# Mutating a nanobody against a bacterial HPr protein

The target was a bacterial HPr family phosphocarrier protein.

Target sequence: MSKIEKDIVVMNKKGLHARPAVLFVQMADKFDVAVTIAKGEEQINGKSIMALLMLGAQYKTPLRVTIDGEDAQRAADAIEEFFAKQEEDLTP

Starting nanobody, numbered sequentially rather than by an antibody scheme: EVKLVESGGGLVQPGGSLRLSCAASGSTSAIEKTGWYRQTPGKQRDLVADIDNGGKLDYGDSVKGRFTISRDNTKNTVYLQMNSLKPEDTAVYYCYGLTKKPLAYWGQGTQVTVSS

The predicted pose of the binder on its target:
Amino acid sequence: MSKIEKDIVVMNKKGLHARPAVLFVQMADKFDVAVTIAKGEEQINGKSIMALLMLGAQYKTPLRVTIDGEDAQRAADAIEEFFAKQEEDLTP
Amino acid sequence: EVKLVESGGGLVQPGGSLRLSCAASGSTSAIEKTGWYRQTPGKQRDLVADIDNGGKLDYGDSVKGRFTISRDNTKNTVYLQMNSLKPEDTAVYYCYGLTKKPLAYWGQGTQVTVSS
């Protein structure tokens, strides 16, 4: 299985601003996968800090995350863990 | 797996009322919030209302005071009572269930049209 899609809702009350965006990319870069994040019709590269910031995903925004590659399941697990945490619980 | 089925949409005149239902089945024990988002063409889905397992309610600003969410745990069903409907309430209404991961499960949507 090389492609995984997950529907999530942003539950970090501060949204995906600069610090979470950097931490997300640092986490995602550990895996040999492509990560695409969609908000409505807008799709971006999940490994691009600038694209994440421009997406502007606020608290309670639905997102679809597509993970494609050899490491897809391990990346999916890490991405779920990331989105399960509040800002103050995120660590480098 | 969670399956959500919406019903109750339709055409109604401004000022009218509709009641939407969402029946949940499958592996529902992981669901922490259940509720409704709505979407107009070309836009993202926006929160309408949800209710968590403890009964805490959240409403979108544009519907507060007009819409009421409620839950019947014996039927695994959530209801959205929509009063004082306006043309801008026209949208596809999606039932959703949210886990702590926070994975979202979505229904297929039911159309609500408010037009004279």
């Amino acid at each position: 299985m090389s492609k995984i899609e997950k529907d999530i809702v942003v539950m970090n009350k501060k949204g995906l601003h600069a610090r979470p965006a950097v931490l997300f990319v640092q986490m995602a870069d550990k895996f040999d996968v492509a990560v695409t994040i969609a908000k409505g019709e807008e799709q971006i590269n999940g490994k691009s800090i600038m694209a994440l910031l421009m997406l502007g995903a606020q608290y309670k925004t639905p997102l679809r995350v597509t993970i494609d590659g050899e490491d897809a399941q391990r990346a999916a697990d890490a991405i779920e863990e990331f989105f399960a945490k509040q800002e103050e619980d995120l660590t480098p | 797996e969670v399956k959500l089925v919406e019903s109750g949409g339709g055409l109604v005149q401004p000022g009218g009322s509709l009641r939407l239902s969402c029946a949940a089945s499958g592996s529902t024990s992981a669901i922490e919030k259940t509720g409704w988002y709505r979407q107009t063409p070309g836009k993202q889905r926006d929160l309408v209302a949800d209710i968590d397992n403890g009964g805490k309610l959240d409403y979108g600003d544009s519907v507060k005071g007009r819409f009421t969410i409620s839950r019947d745990n014996t039927k695994n069903t959530v209801y959205l009572q929509m009063n004082s409907l306006k043309p801008e309430d026209t949208a596809v209404y999606y039932c959703y269930g949210l886990t702590k991961k926070p994975l979202a499960y979505w229904g297929q949507g039911t159309q609500v049209t408010v037009s004279s």

All structures and binding outcomes here were computed, and none was tested by experiment.

1. The first mutant was D50->E + K100->L. In the starting nanobody, which served as the baseline, D50 of CDR2 formed a salt bridge with target K60, and K100 of CDR3 grazed target A84. The mutant was a poorer predicted binder and was dropped. E50 kept the bridge and L100 the faint touch, so the contacts did not explain the decline.

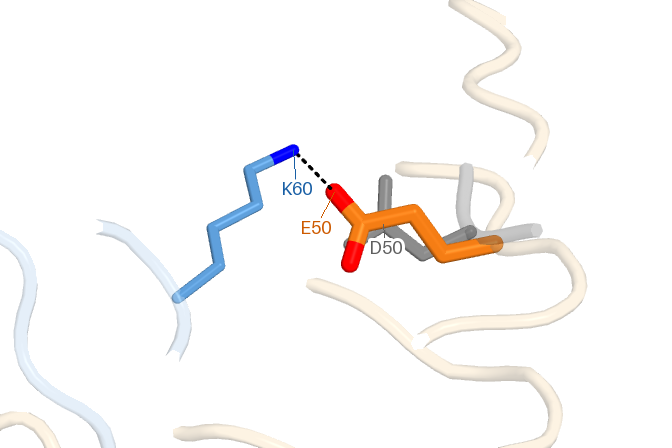
D50->E beside target K60, with the old side chain gray, the new one orange and target residues blue. Only one of the repeated predictions is pictured each time, with dashes for its possible hydrogen bonds; some don't hold up in repeat predictions, and the text doesn't count them.

2. K33->M changed a CDR1 lysine that only brushed target M11. It scored above the baseline and replaced it. M33 lay lightly against target K60, and binder A104 gained packing on target I8. Removing a positive charge near the target's lysine probably helped.

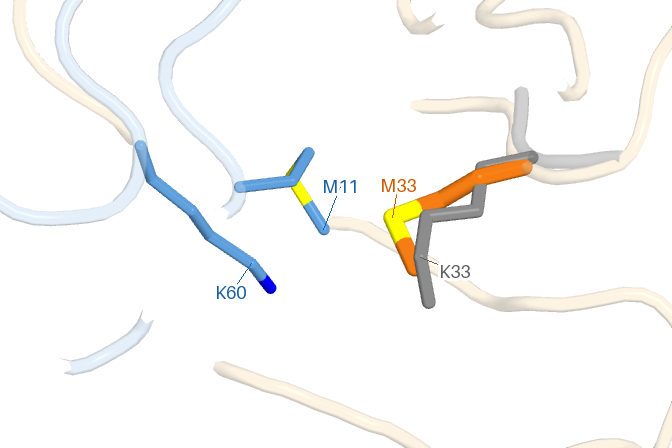
K33->M with target M11 and K60.

3. L98->F enlarged a CDR3 residue that packed on target V9 and M11. Predicted binding diminished sharply. The nanobody shifted, bringing F98 against M11 and A84. Binder M33 and Y37 gained packing, but binder P102 lost its backbone hydrogen bond to V9 and its contact with target F83. The ring seemed too bulky for the original arrangement.

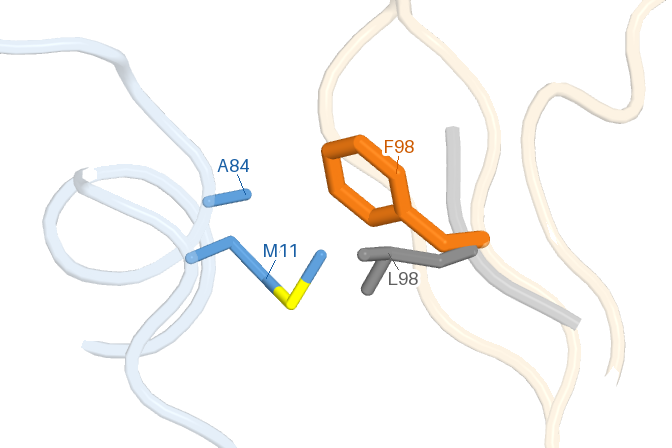
L98->F with target M11 and A84, the old binder laid onto the new pose.

4. K100->I put a branched hydrophobic side chain where lysine had skimmed target A84. This mutant scored far below the baseline. I100 made equally little contact, and binder A104 lost its packing on target I8, which hardly accounted for so large a drop. Branching close to the backbone may have disturbed the loop.

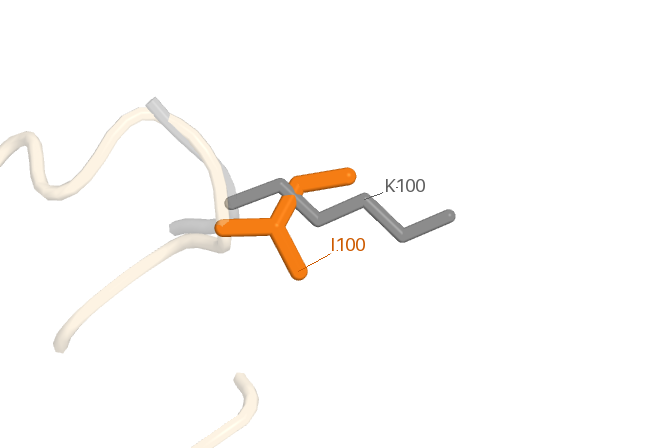
K100->I, with no target residue near enough to be drawn.

5. D58->R + P102->L altered two loops. D58 in CDR2 formed a second salt bridge with target K60. P102 in CDR3 made a backbone hydrogen bond with target V9 and packed on M11, F83 and A84. The mutant was a much poorer predicted binder, and could not be placed reliably on the target. Arginine might have repelled K60, but the two effects could not be separated here.

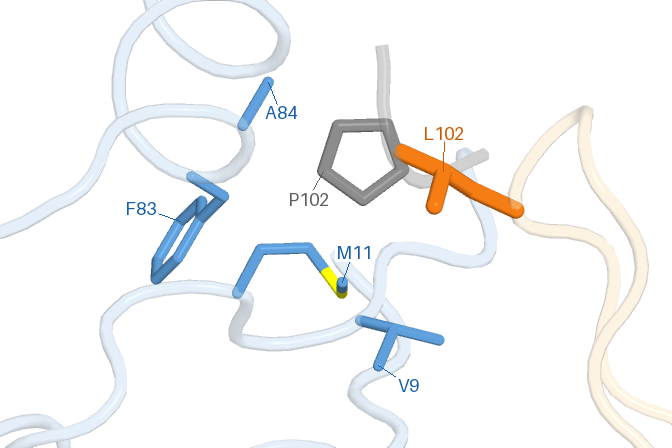
P102->L with target V9, M11, F83 and A84.

6. D50->G removed a side chain that paired with target K60. The mutation was predicted to destabilize the complex. Glycine made no lasting target contact, and binder P102 slipped off target A84. The bridge from binder D58 apparently could not make up for the one lost.

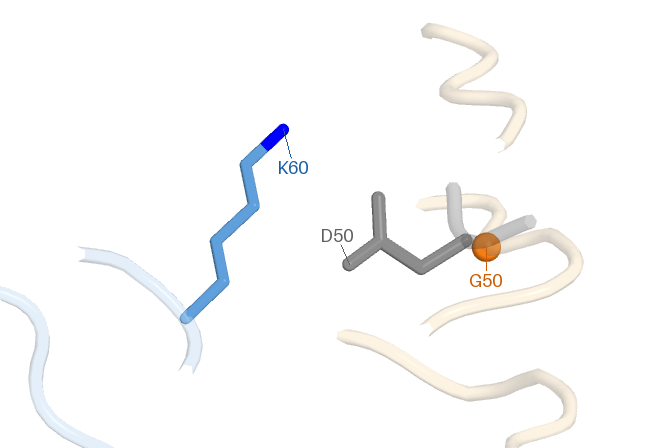
D50->G with target K60.

7. P102->L was next made alone, replacing the proline that bonded to target V9 and rested on M11, F83 and A84. It scored far below the baseline. Leucine retained M11 and A84 but lost F83 and the backbone bond, while binder L103 and A104 lost packing on target K6 and I8. A hydrophobic side chain seemed insufficient without the backbone pairing.

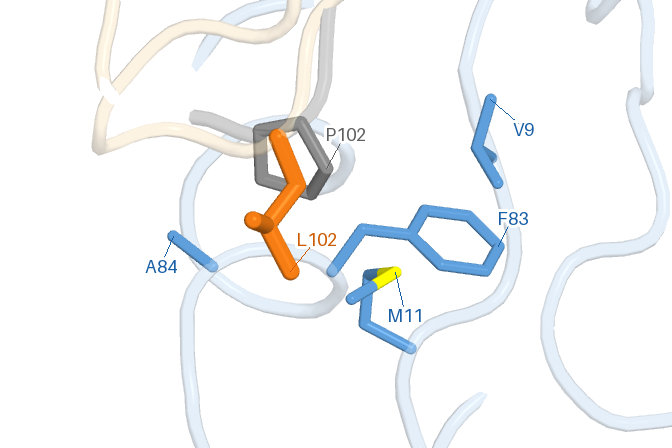
P102->L with target V9, M11, F83 and A84.

8. P102->H offered the same target patch, V9, M11, F83 and A84, a polar ring. The mutant was a better predicted binder and became the baseline. H102 kept the V9 bond, packed on M11 and A84, and added a hydrogen bond to the F83 backbone. Binder K101 also settled on target E80 and A84. The K6 and I8 contacts vanished, as with leucine, so these were probably less important than the hydrogen bonds.

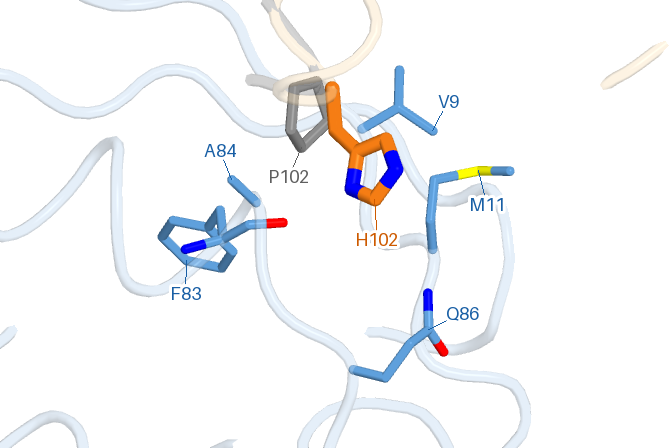
P102->H with target V9, M11, F83, A84 and Q86.

9. H102->S shrank the residue that now bonded to target V9 and F83 and packed on M11 and A84. It was predicted to diminish binding. Serine preserved both hydrogen bonds and touched F83, but reached neither M11 nor A84. Histidine's advantage likely came from combining bonding with broader packing.

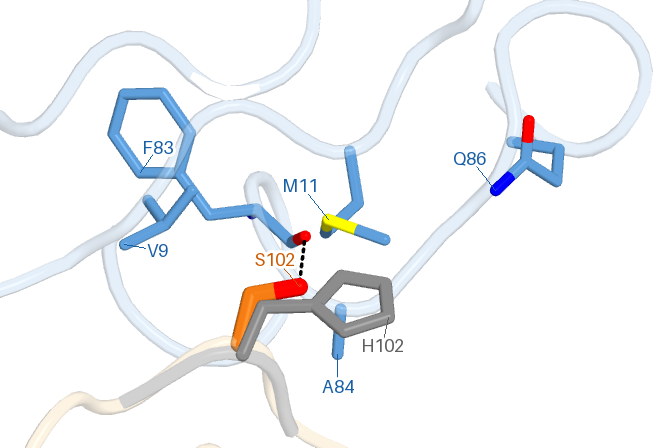
H102->S with target V9, M11, F83, A84 and Q86.

10. Y96->M + K101->R changed two CDR3 residues. Y96 scarcely met target V9, while K101 lay against target E80 and A84. The pair was predicted to boost binding, and both mutations were carried forward. M96 packed on V9, R101 added salt bridges to target E80 and E81, and binder M33 gained packing on target M11. Flexible methionine suits a hydrophobic surface and arginine's broad charged tip can span two carboxylates, but neither mutation was tested alone.

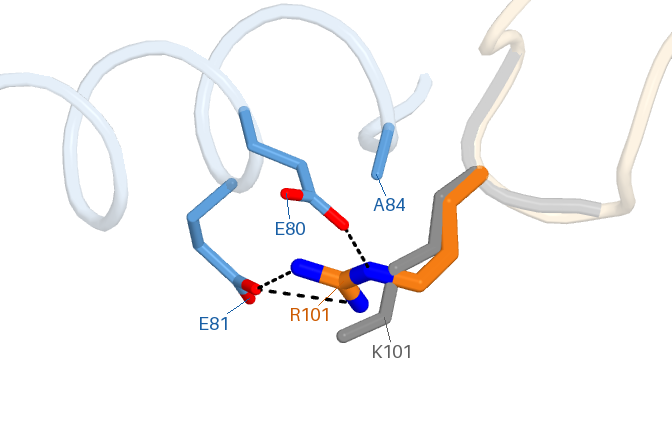
K101->R with target E80, E81 and A84.

11. D58->S took the charge from one of the two aspartates paired with target K60. The mutant scored about level with the baseline, which was retained. S58 hydrogen-bonded to K60, suggesting that a neutral polar partner sufficed here while binder D50 supplied the charge.

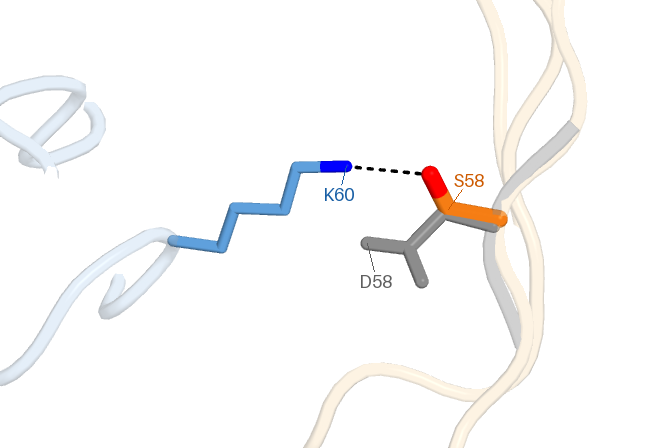
D58->S with target K60.

12. D50->N + L98->G replaced the aspartate bridging to target K60 and the leucine covering target V9 and M11. The combination was predicted to destabilize the complex severely. N50 still hydrogen-bonded to K60, but G98 hardly reached V9, the pose moved, and binder R101 lost its bridge to target E80. Both the missing charge and the missing hydrophobic bulk could have contributed.

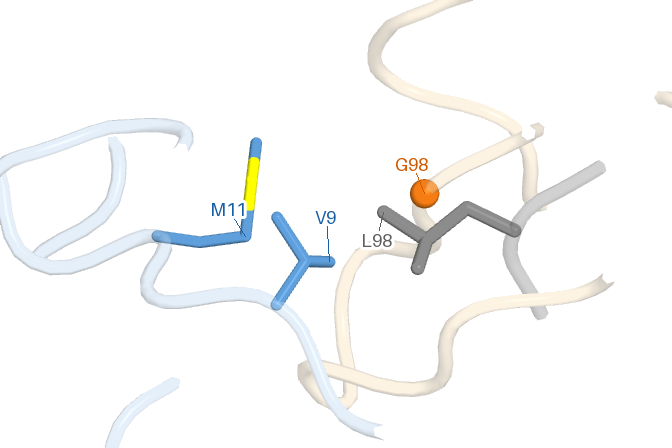
L98->G with target V9 and M11.

13. L98->M exchanged the leucine on target V9 and M11 for a residue of similar size. Predicted binding was essentially unchanged, and leucine stayed. M98 covered both residues, although binder M33 lost touch with M11. Taken with phenylalanine and glycine, this suggested that the site suited a medium-sized hydrophobic side chain.

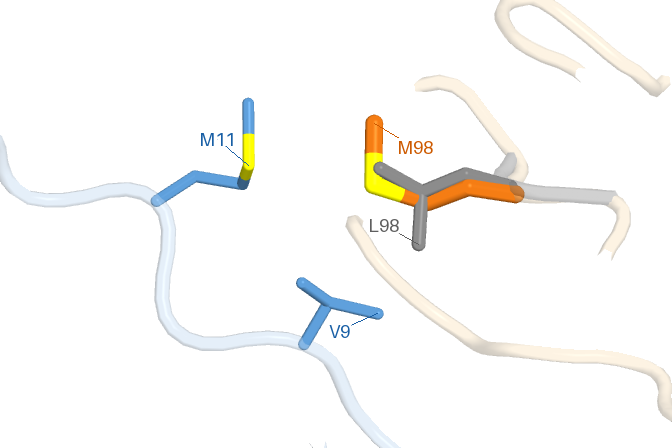
L98->M with target V9 and M11.

14. L103->F put an aromatic ring in place of the CDR3 leucine resting on target E80. The mutant scored below the baseline. F103 touched target K6 and I8 as well as E80, so the contacts gave no clear reason for the loss. The rigid ring may have fitted less comfortably.

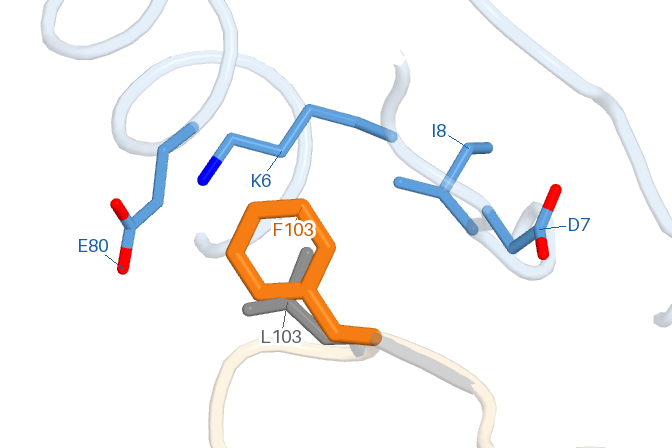
L103->F with target K6, D7, I8 and E80.

15. A104->K lengthened a CDR3 residue that packed on target D7 and shared a backbone hydrogen bond with it. The result was a far poorer predicted binder, with no dependable pose. Although lysine could in principle pair with aspartate, there was probably too little room where the two backbones met.

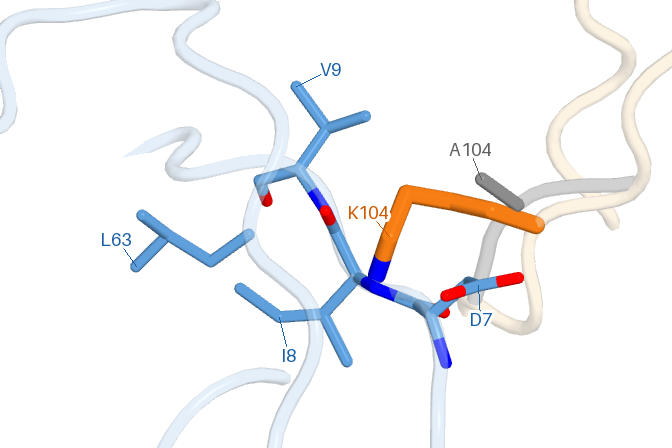
A104->K with target D7, I8, V9 and L63, the mutant laid onto the earlier design's pose.

16. D50->Y + D58->Y replaced both acidic partners of target K60. The mutations were predicted to diminish binding. Y50 hydrogen-bonded to K60, Y58 only grazed it, and binder framework residue L47 packed on it. Binder K56 also ceased to lie near the like-charged target K13. These changes apparently did not repay the loss of both salt bridges.

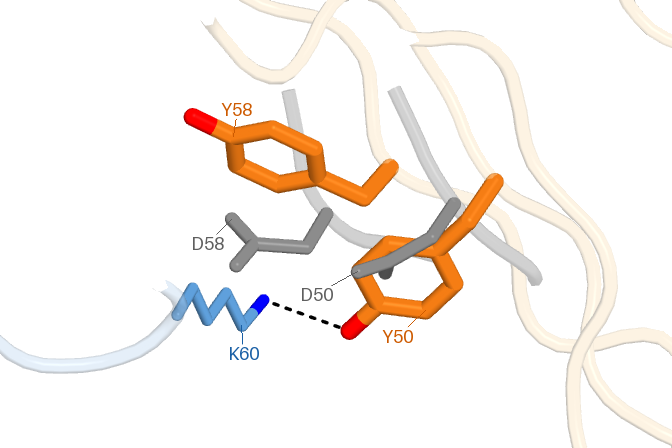
D50->Y + D58->Y with target K60.

17. L103->Y substituted a hydroxyl-bearing ring for the leucine on target E80. This mutant was a poorer predicted binder. Y103 packed on target K6, I8 and E80 and hydrogen-bonded to E80. As with phenylalanine, added contacts brought no benefit, hinting that aromatic bulk was unwelcome here.

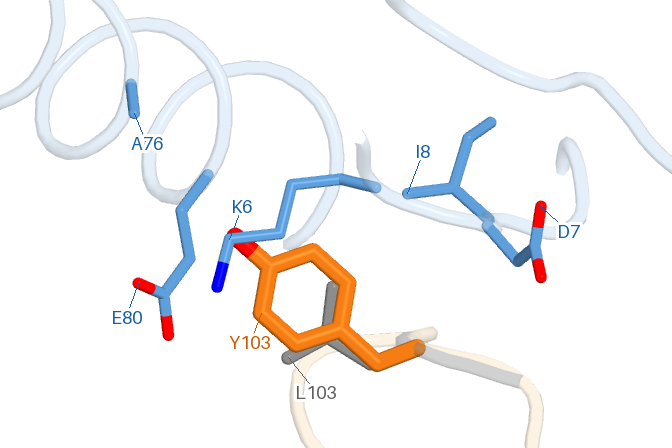
L103->Y with target K6, D7, I8, A76 and E80.

18. M33->K + H102->S restored the CDR1 lysine and shortened position 102. M33 had packed on target M11, while H102 had bonded to target V9 and F83 and covered M11 and A84. The mutant scored below the baseline. K33 placed a positive charge near target K60, and S102 kept the hydrogen bonds without the packing. Both changes probably cost something, in line with mutants 2 and 9.

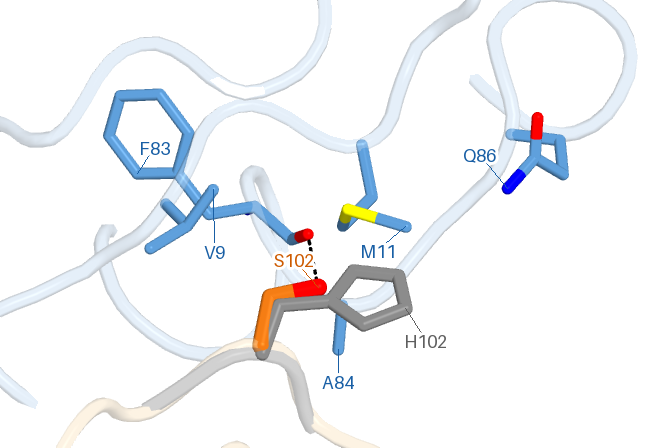
H102->S with target V9, M11, F83, A84 and Q86.

19. D50->E + R101->H changed the aspartate paired with target K60 and the arginine bridging target E80 and E81. The pair was predicted to destabilize the complex. E50 kept its bridge. H101 packed on E80 and A84 and hydrogen-bonded to E80, but formed neither salt bridge. Those losses were a plausible cause, though E50 had also appeared in the poorer mutant 1 and could not be cleared.

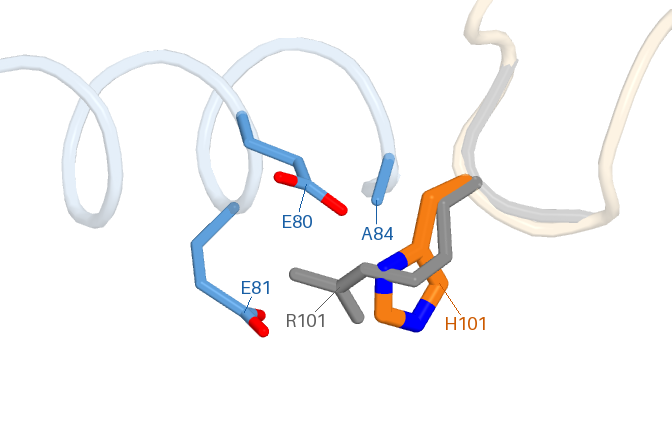
R101->H with target E80, E81 and A84.

The best design was mutant 10, carrying K33->M + Y96->M + K101->R + P102->H. It scored far above the starting nanobody, and its interface was predicted with confidence.

Final sequence: EVKLVESGGGLVQPGGSLRLSCAASGSTSAIEMTGWYRQTPGKQRDLVADIDNGGKLDYGDSVKGRFTISRDNTKNTVYLQMNSLKPEDTAVYYCMGLTKRHLAYWGQGTQVTVSS

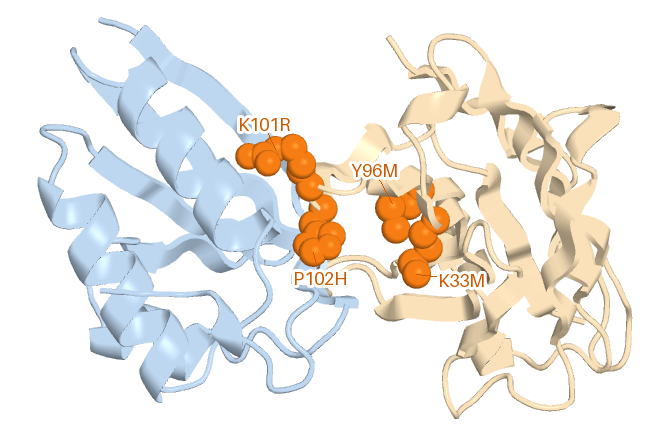
The final complex, with the target pale blue, the binder pale orange and side chains that differ from the start as orange spheres.

The predictions favored a CDR3 that paired its backbone with the target strand, binder 102 with V9 and binder 104 with D7. Histidine did best at 102, adding packing and a bond to the F83 backbone, and small alanine suited 104. Target V9 and M11 favored medium hydrophobic partners: leucine or methionine at binder 98 and methionine at 33. Methionine at 96 and arginine at 101, facing target V9 and the acidic E80 and E81 respectively, were favored as a pair.

Target K60 was best served by aspartate at binder 50, with aspartate or serine at 58. Binder framework residues Y37, Q44 and W106, which were never varied, completed the interface around target D7, K39, K60 and P62.

The predictions disfavored positive charge near target K60, aromatic rings at binder 98 and 103, leucine or serine at 102, lysine at 104, and isoleucine at 100 despite that position's minimal contact. Extra contacts alone did not ensure a better predicted binder.